# Fitting a helical minibinder to the UPF0125 protein DEP36_10725

The binder covers a patch of strands and neighbouring loops on DEP36_10725, a UPF0125 protein from Pseudomonadota. This surface mixes nonpolar side chains with charged and polar ones.

Target sequence, possibly one domain of the protein: MGNDNAPNPATIRIEVAYAQPDRQLIIPVEIPEGTTLEQAIIQSRIHEQFPEIQPQTAKVGVFGKLSKLSAIARTGDRIEIYRPLLADPKEVRKKRAAEGKQMRRGGGDLESGSD

Starting binder, 73 residues long: PSPEEQIAMVRATMERQAREAGADMKKFEARADAHIKRARAKLAKPGVTPDEQMAIITSLQLDKTRVMQRLLQ

Folding the sequences together gives this model.
Amino acid sequence: MGNDNAPNPATIRIEVAYAQPDRQLIIPVEIPEGTTLEQAIIQSRIHEQFPEIQPQTAKVGVFGKLSKLSAIARTGDRIEIYRPLLADPKEVRKKRAAEGKQMRRGGGDLESGSD
Amino acid sequence: PSPEEQIAMVRATMERQAREAGADMKKFEARADAHIKRARAKLAKPGVTPDEQMAIITSLQLDKTRVMQRLLQ
């Protein structure tokens, strides 16, 4: 029989990250040991800032290697959410317009949109 | 954009930021070159899927932030 305040805290520090061509976000999160990648993404709330992220179906990985959402996060992991492979140009354009962002942190290379 | 175009964009951004910040460009180039070579080697392997390509490129993009932070500390 366990309780919520176990003496082995088993919290780990991880990061949840997402990148678009012109911007990115890395969120540090402390989570219980045994937390899945899916749960870590939800707890980070990164999908609230990038609505295209669907935590239940996202393609994810750790340091550039694909992983399953059901995998268990380990301390020091950077959980990376990969952009969905959308073939519909109308959806891509609509999504950019809905964001209305001017922020191009570190991405002043190519003009990626009609900002 | 193709994987090579995205790699070029990442490198160009890192180089411009390093120069503007007055970083040690020898150290910058050594770190950037090594990181990019590793990404290119992974992309060049036969059988790399589109999902794996996206993973490799995304990791390269995210790692540039850490490279720049360490270089400028």

The binder's third helix lies across the patch, running from the target's loop residues Lys59, Leu66 and Tyr82 to its strand residues Gln24, Ile26 and Arg78. Every structure and every verdict on binding here is computed, not measured. Each variant is built on the incumbent, the best design so far, and compared with it.

## 1. What do M9R and A55L do together?

The pair underperforms badly in silico, leaving no reliable binding pose. In the starting binder, Met9 on helix 1 has no steady target contact, while Ala55 on helix 3 nestles against the target's Gly64, Leu66 and Tyr82. Leucine may crowd that spot, though this variant alone cannot separate the replacements.

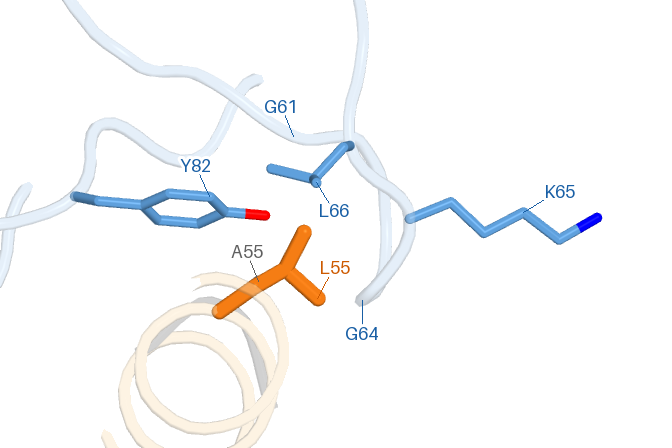
A55L, with the old side chain in gray, the new one in orange, and target residues including Gly64, Leu66 and Tyr82 in blue. Only one of the repeated predictions is pictured each time, with dashes for its possible hydrogen bonds; only those that persist from model to model count as bonds in the text.

## 2. How do the histidines of T13H and S59H fare?

This variant underperforms in silico. On helix 3, Ser59 hydrogen-bonds to target Arg78; histidine instead bonds to target Glu80 and leans on Phe63 and Gly64. Binder His13 only grazes target Pro21. The ring at 59 may be a poor substitute for a small hydroxyl.

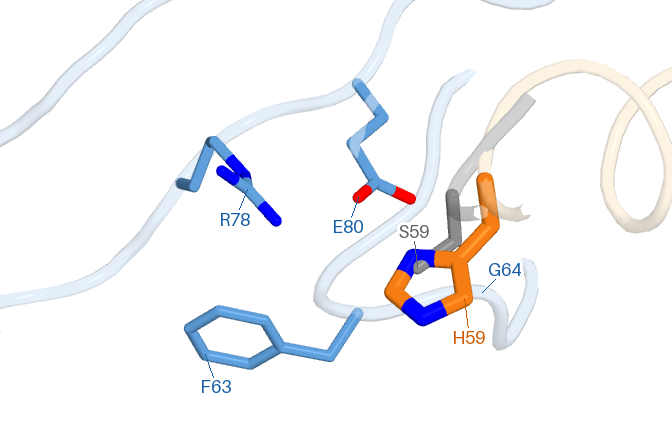
S59H beside target Phe63, Gly64, Arg78 and Glu80.

## 3. What comes of A55I with R66K?

The combination underperforms in silico. Binder Ile55 keeps alanine's partners, but Lys66 loses arginine's faint contact with target Glu15 and Arg78. The pose shifts, bringing helix 1 against target Pro21 and Asp22 and breaking the salt bridge from binder Asp63 to target Arg78. Extra bulk at 55 could be responsible.

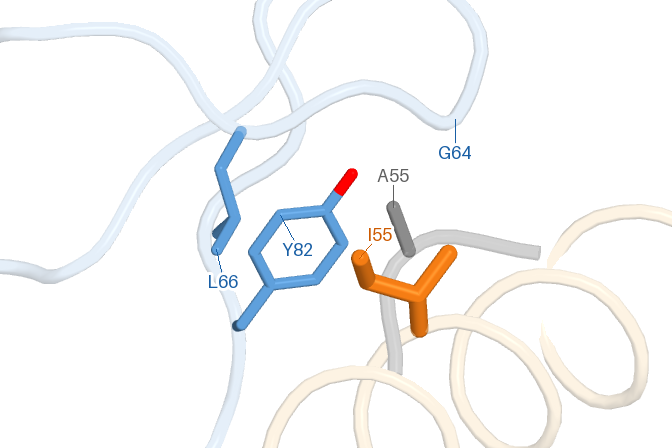
A55I among target Gly64, Leu66 and Tyr82.

## 4. What happens when Q61S and R66G shorten helix 3 side chains?

In silico, the variant underperforms by a wide margin, and its placement is uncertain. Binder Gln61 only brushes the target around Ala19 and Gln24, and Arg66 is similarly peripheral, so the contacts hardly explain the drop. Glycine may also loosen the helix.

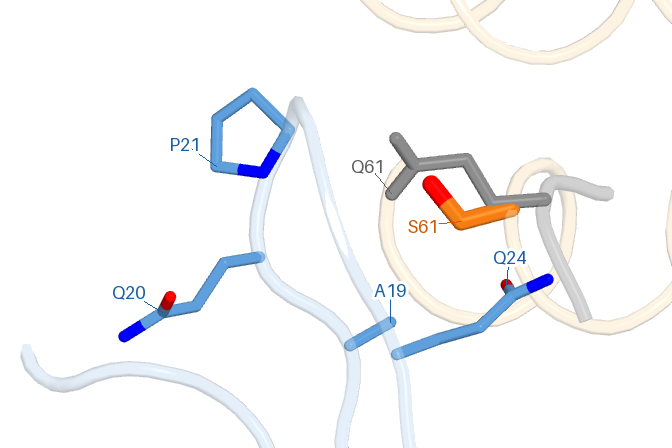
Q61S near target Ala19, Gln20, Pro21 and Gln24.

## 5. How does the design respond to R16T and L62D?

It underperforms severely in silico, with no dependable pose. Binder Arg16 has no steady target partner, but Leu62 rests on the strands, against target Ala17, Ala19, Gln24, Ile26 and Glu80. Aspartate would put a negative charge on nonpolar surface beside a glutamate, which is probably costly.

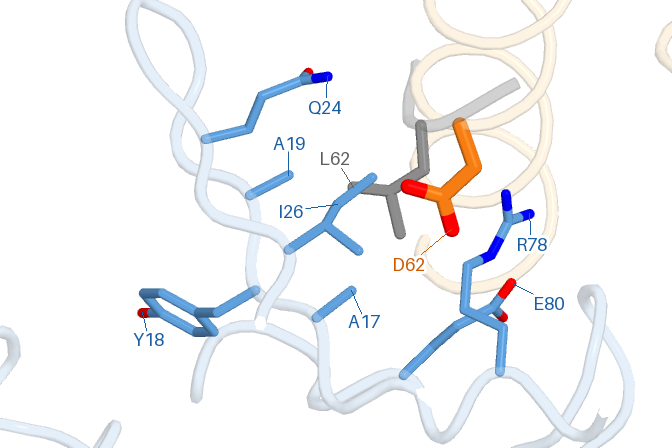
L62D laid onto the earlier pose, with target Ala17, Ala19, Ile26 and Glu80.

## 6. What does M9R do alone?

M9R outperforms the starting design in silico and becomes the incumbent. Neither side chain at this helix 1 position steadily touches the target, so the effect looks indirect. Binder Ser59 gains a hydrogen bond to the backbone of target Gly64, its own backbone bonds to target Arg78, and binder Thr65 meets target Ile26. The result also points to A55L as the problem in the first variant.

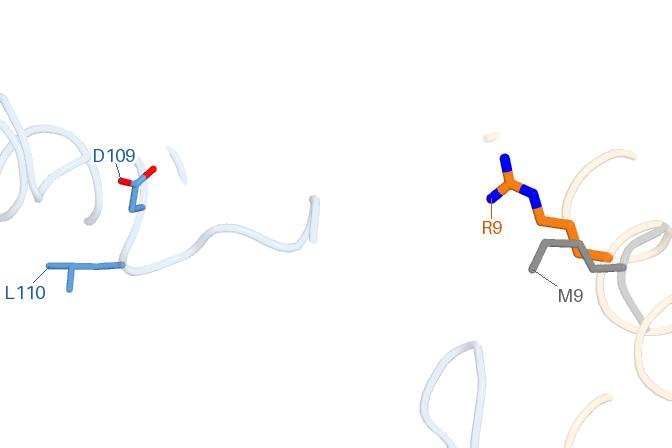
M9R with target Asp109 and Leu110.

## 7. What does a charge from I56K change?

I56K is about level with the incumbent in silico and is not kept. On helix 3, Ile56 skims target Gly64, whereas lysine rests against it and hydrogen-bonds to its backbone. Lost packing elsewhere, including binder Glu52 against target Leu66, may offset that gain.

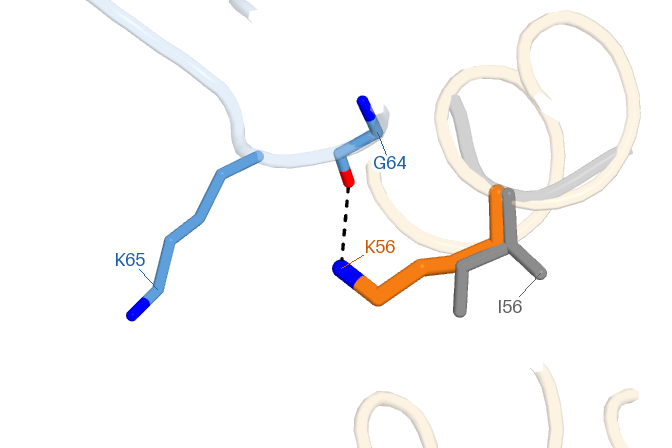
I56K beside target Gly64 and Lys65.

## 8. How does the amide of S59N compare with a hydroxyl?

S59N underperforms heavily in silico. The incumbent's Ser59 hydrogen-bonds with target Gly64, Arg78 and Glu80. Asparagine still touches Gly64 but keeps only the bond to Glu80. Polarity alone seems insufficient: serine's short reach probably lets it satisfy these neighbours together.

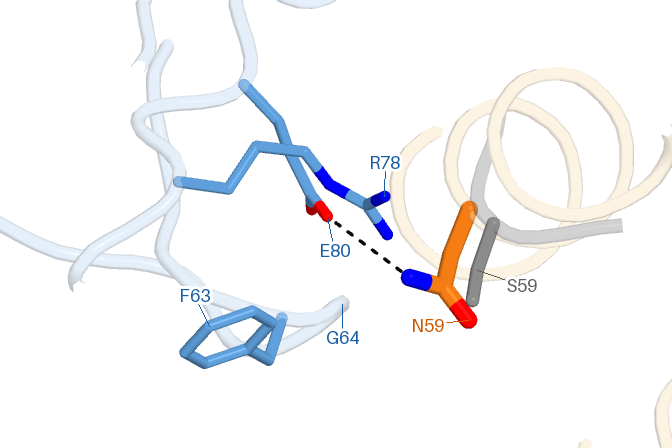
S59N with target Phe63, Gly64, Arg78 and Glu80, the old binder laid onto the new pose.

## 9. What follows when D51N and R66A remove charges?

The resulting variant underperforms in silico. Toward opposite ends of helix 3, Asp51 and Arg66 form salt bridges with target Lys59 and Glu15, respectively. Asparagine still touches the lysine but cannot pair charges with it, and alanine has no steady contact. Either lost bridge could matter.

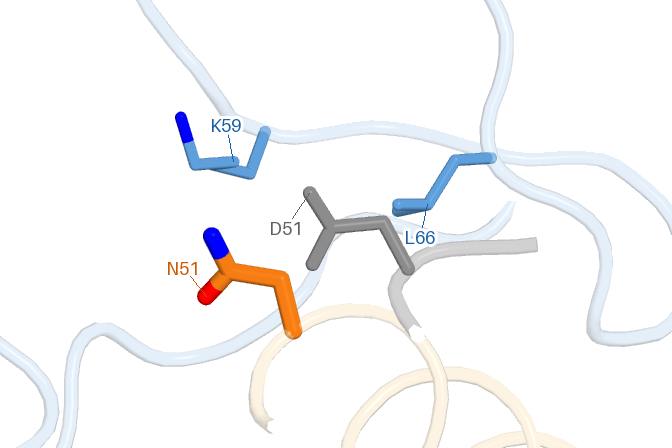
D51N next to target Lys59 and Leu66.

## 10. What does the aromatic ring of I56Y bring?

In silico, I56Y underperforms the incumbent. Tyrosine, like isoleucine, only grazes target Gly64. Meanwhile, binder Ala55 loses target Leu66, and binder Ser59 loses its backbone-mediated bonds with target Gly64 and Arg78. The ring appears to disturb its neighbours, despite new contacts with target Arg83 elsewhere.

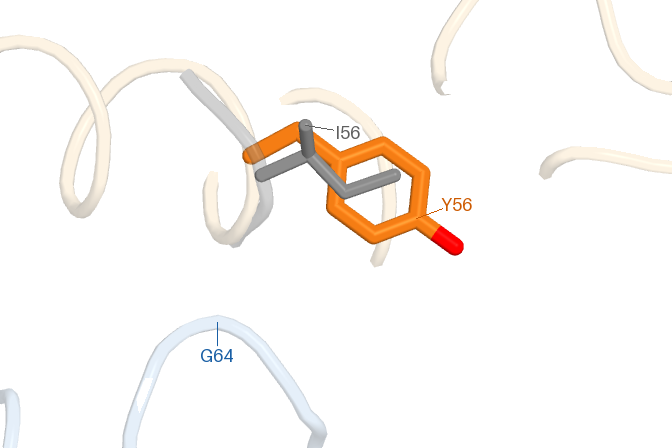
I56Y beside target Gly64.

## 11. How do I56V and L62Y play out?

Together they underperform in silico. Binder Val56 stays marginal, while Tyr62 keeps most of leucine's partners, adds target Tyr18 and Arg78, and hydrogen-bonds to the backbone of target Ala19. However, binder Ala55 and Gln61 lose some packing, suggesting that the larger ring changes how the helix sits.

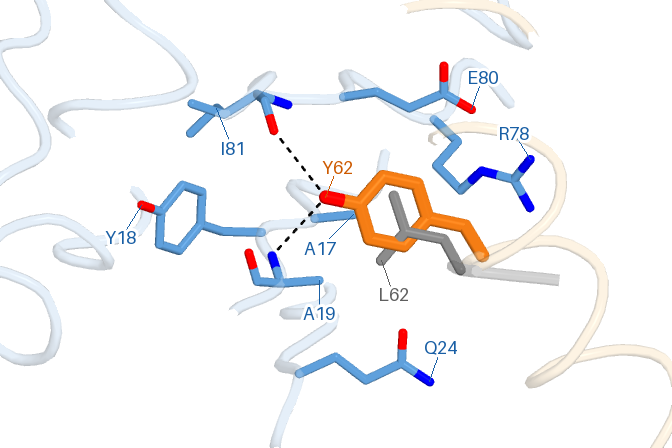
L62Y among target residues including Ala17, Tyr18, Ala19 and Glu80.

## 12. What is the effect of T65Y?

The replacement underperforms in silico. Late in helix 3, Thr65 hydrogen-bonds to target Gln24 and touches Ile26. Tyrosine retains only the Ile26 contact, and the backbone of binder Ser59 loses its bond to target Arg78. A compact side chain may fit this strand better.

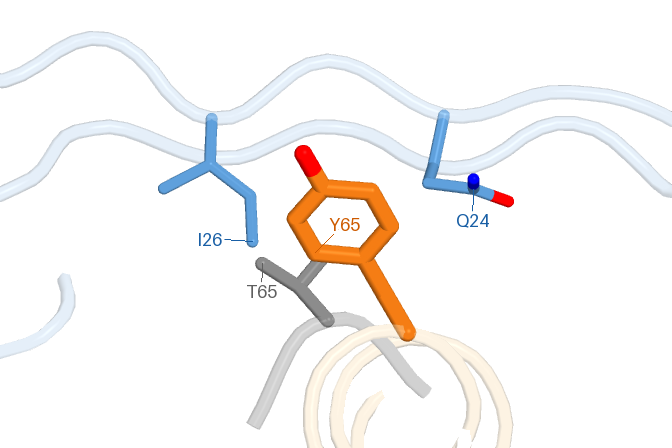
T65Y with target Gln24 and Ile26.

## 13. Where do S59T and R66D leave the design?

It underperforms sharply in silico. Binder Thr59 preserves hydrogen bonds to target Gly64 and Glu80 but loses Arg78. Binder Asp66 gives up the salt bridge to target Glu15 and may repel it. Both the added methyl group and the reversed charge are plausible causes.

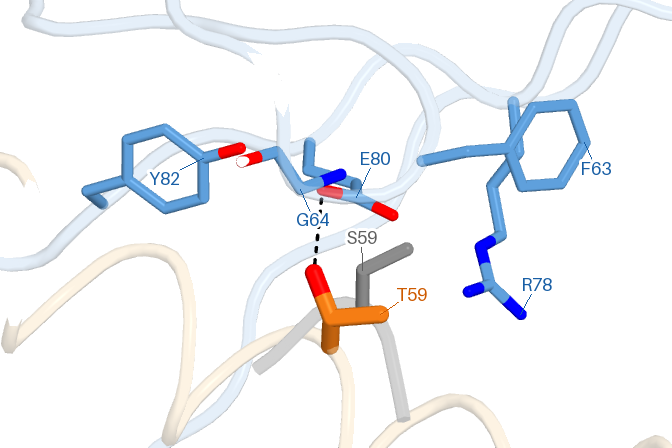
S59T amid target Phe63, Gly64, Arg78, Glu80 and Tyr82.

## 14. What happens when A55G removes a methyl group?

A55G greatly underperforms in silico, and no trustworthy pose emerges. Binder Ala55 fits against target Gly64, Leu66 and Tyr82; glycine probably leaves a gap and makes the helix more flexible. Taken with the leucine and isoleucine variants, this suggests an alanine-sized space.

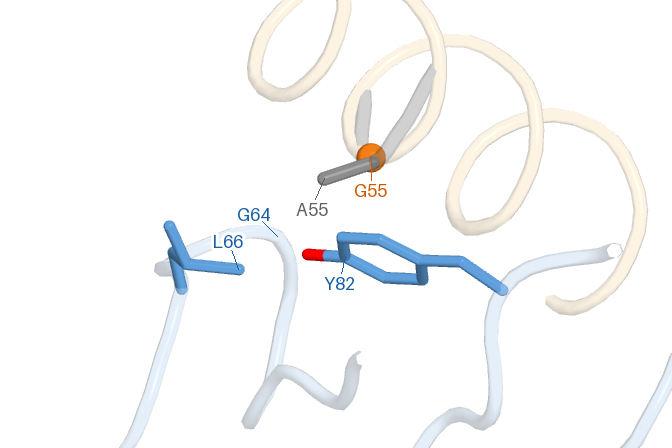
A55G facing target Gly64, Leu66 and Tyr82.

## 15. How does helix 3 take D63W and T65W?

With both tryptophans, the binder underperforms in silico. Its Trp63 forfeits aspartate's salt bridge to target Arg78 and finds no steady partner. Its Trp65 lies against target Gln24 and Ile26 without threonine's hydrogen bond. Binder Ser59 also releases Arg78, so the added bulk apparently fails to repay the lost polar contacts.

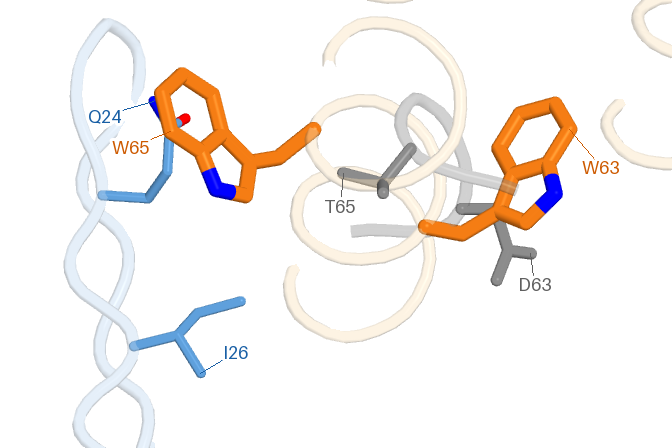
T65W and D63W with target Gln24 and Ile26, the old binder laid onto the new pose.

## 16. What about the size-preserving I56L and T58V?

These replacements underperform in silico. Binder Leu56 still skims target Gly64, and Val58 meets target Tyr82 as threonine does. The losses lie elsewhere: binder Gln61 leaves target Ala19, Thr65 leaves target Ile26, and the Ser59 backbone releases target Arg78. Small shape changes may carry along the helix.

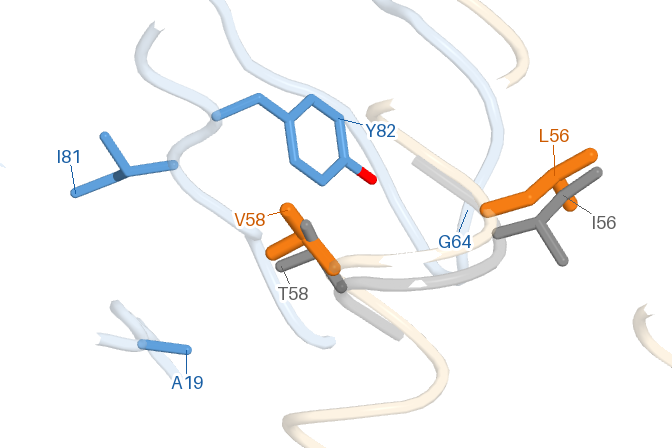
T58V and I56L near target Ala19, Gly64, Ile81 and Tyr82.

## 17. What results from R40K plus T65F?

The variant underperforms the incumbent in silico. Position 40, on helix 2, has no steady target contact either way. Binder Phe65 touches target Gln24 and Ile26 but lacks threonine's hydrogen-bonding hydroxyl. As with tyrosine and tryptophan, a ring may be too bulky here.

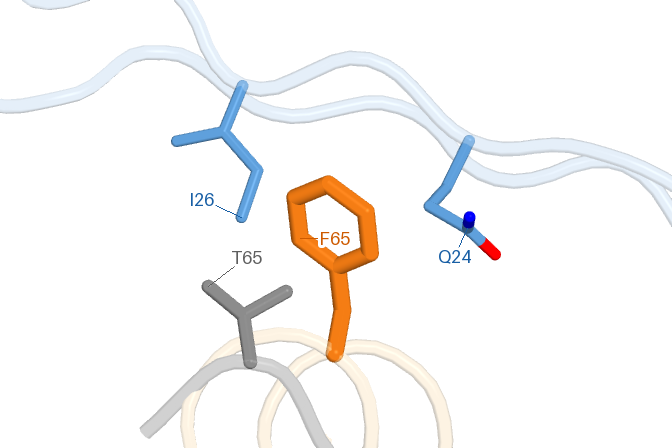
T65F with target Gln24 and Ile26, the old binder laid onto the new pose.

## 18. How do the isoleucines of V10I and K64I fare?

This pair outperforms by a large margin in silico and joins M9R in the new incumbent. Binder Lys64 on helix 3 only brushes target Gln24, and neither new isoleucine steadily contacts the target. Instead, Met14 and Gln17 on helix 1 now engage Gln24, by packing and hydrogen bonding respectively, while binder Thr65 loses its bond to it. Binder Asp51 gains target Leu66, and Leu62 sheds some packing. The isoleucines may adjust how the helices sit together, but neither can be credited alone.

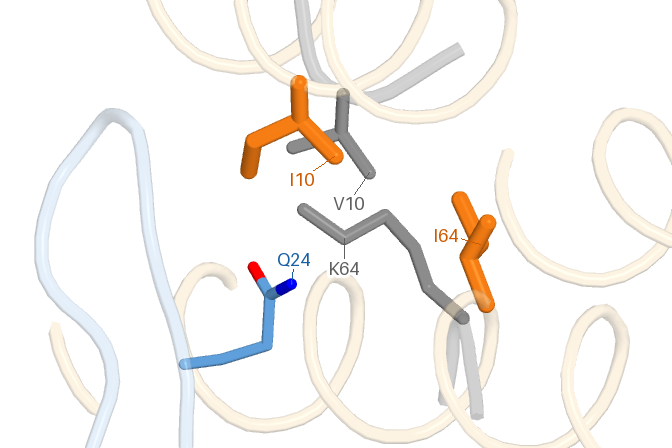
K64I and V10I with target Gln24.

## 19. What do P50Y and S59M change?

In silico they underperform, so the incumbent stays. Binder Tyr50 meets target Leu85 more fully than proline does. Binder Met59 lies against target Phe63 and Gly64 but loses all of serine's hydrogen bonds, a cost that probably outweighs the extra packing.

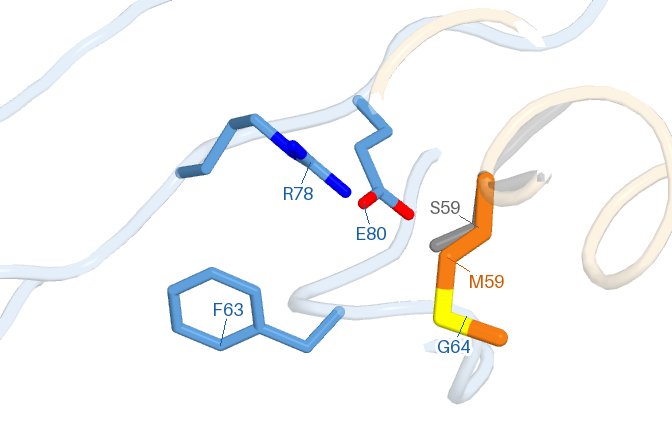
S59M beside target Phe63, Gly64, Arg78 and Glu80.

## What does this target want from a binder?

The best design carries M9R, V10I and K64I, and far outperforms the start in silico, with a confidently predicted interface.

Final sequence: PSPEEQIARIRATMERQAREAGADMKKFEARADAHIKRARAKLAKPGVTPDEQMAIITSLQLDITRVMQRLLQ

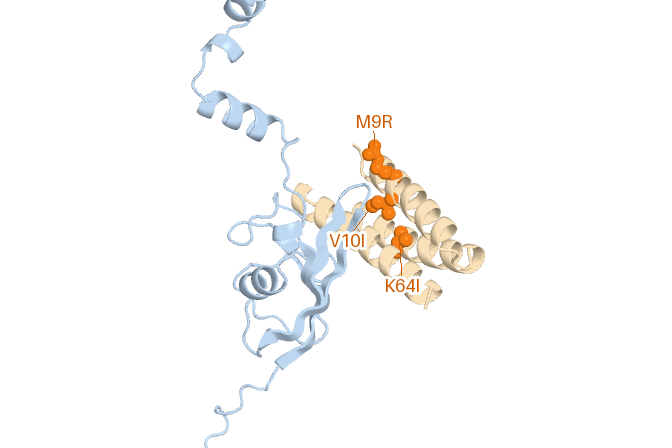
The final complex, with the target in pale blue, the binder in pale orange, and side chains that differ from the start as orange spheres.

The predictions favor a binder helix with small side chains at its centre: alanine at 55 against target Gly64, Leu66 and Tyr82, and serine at 59 to hydrogen-bond with target Gly64, Arg78 and Glu80. Binder Met54 and Thr58 cover target Tyr82, while nonpolar Leu62, polar Gln61 and compact Thr65 lie on the strands. Complementary charges complete the modelled interface, with binder Asp51, Asp63 and Arg66 pairing with target Lys59, Arg78 and Glu15, respectively.

They disfavor variants that resize position 55, enlarge 59, put aspartate or tyrosine at 62, place aromatic rings at 65 or remove salt bridges, though several of these lessons rest on paired replacements. The predicted gains come from keeping the central side chains and changing positions with little or no target contact, including the isoleucine pair that accompanies helix 1 engaging target Gln24.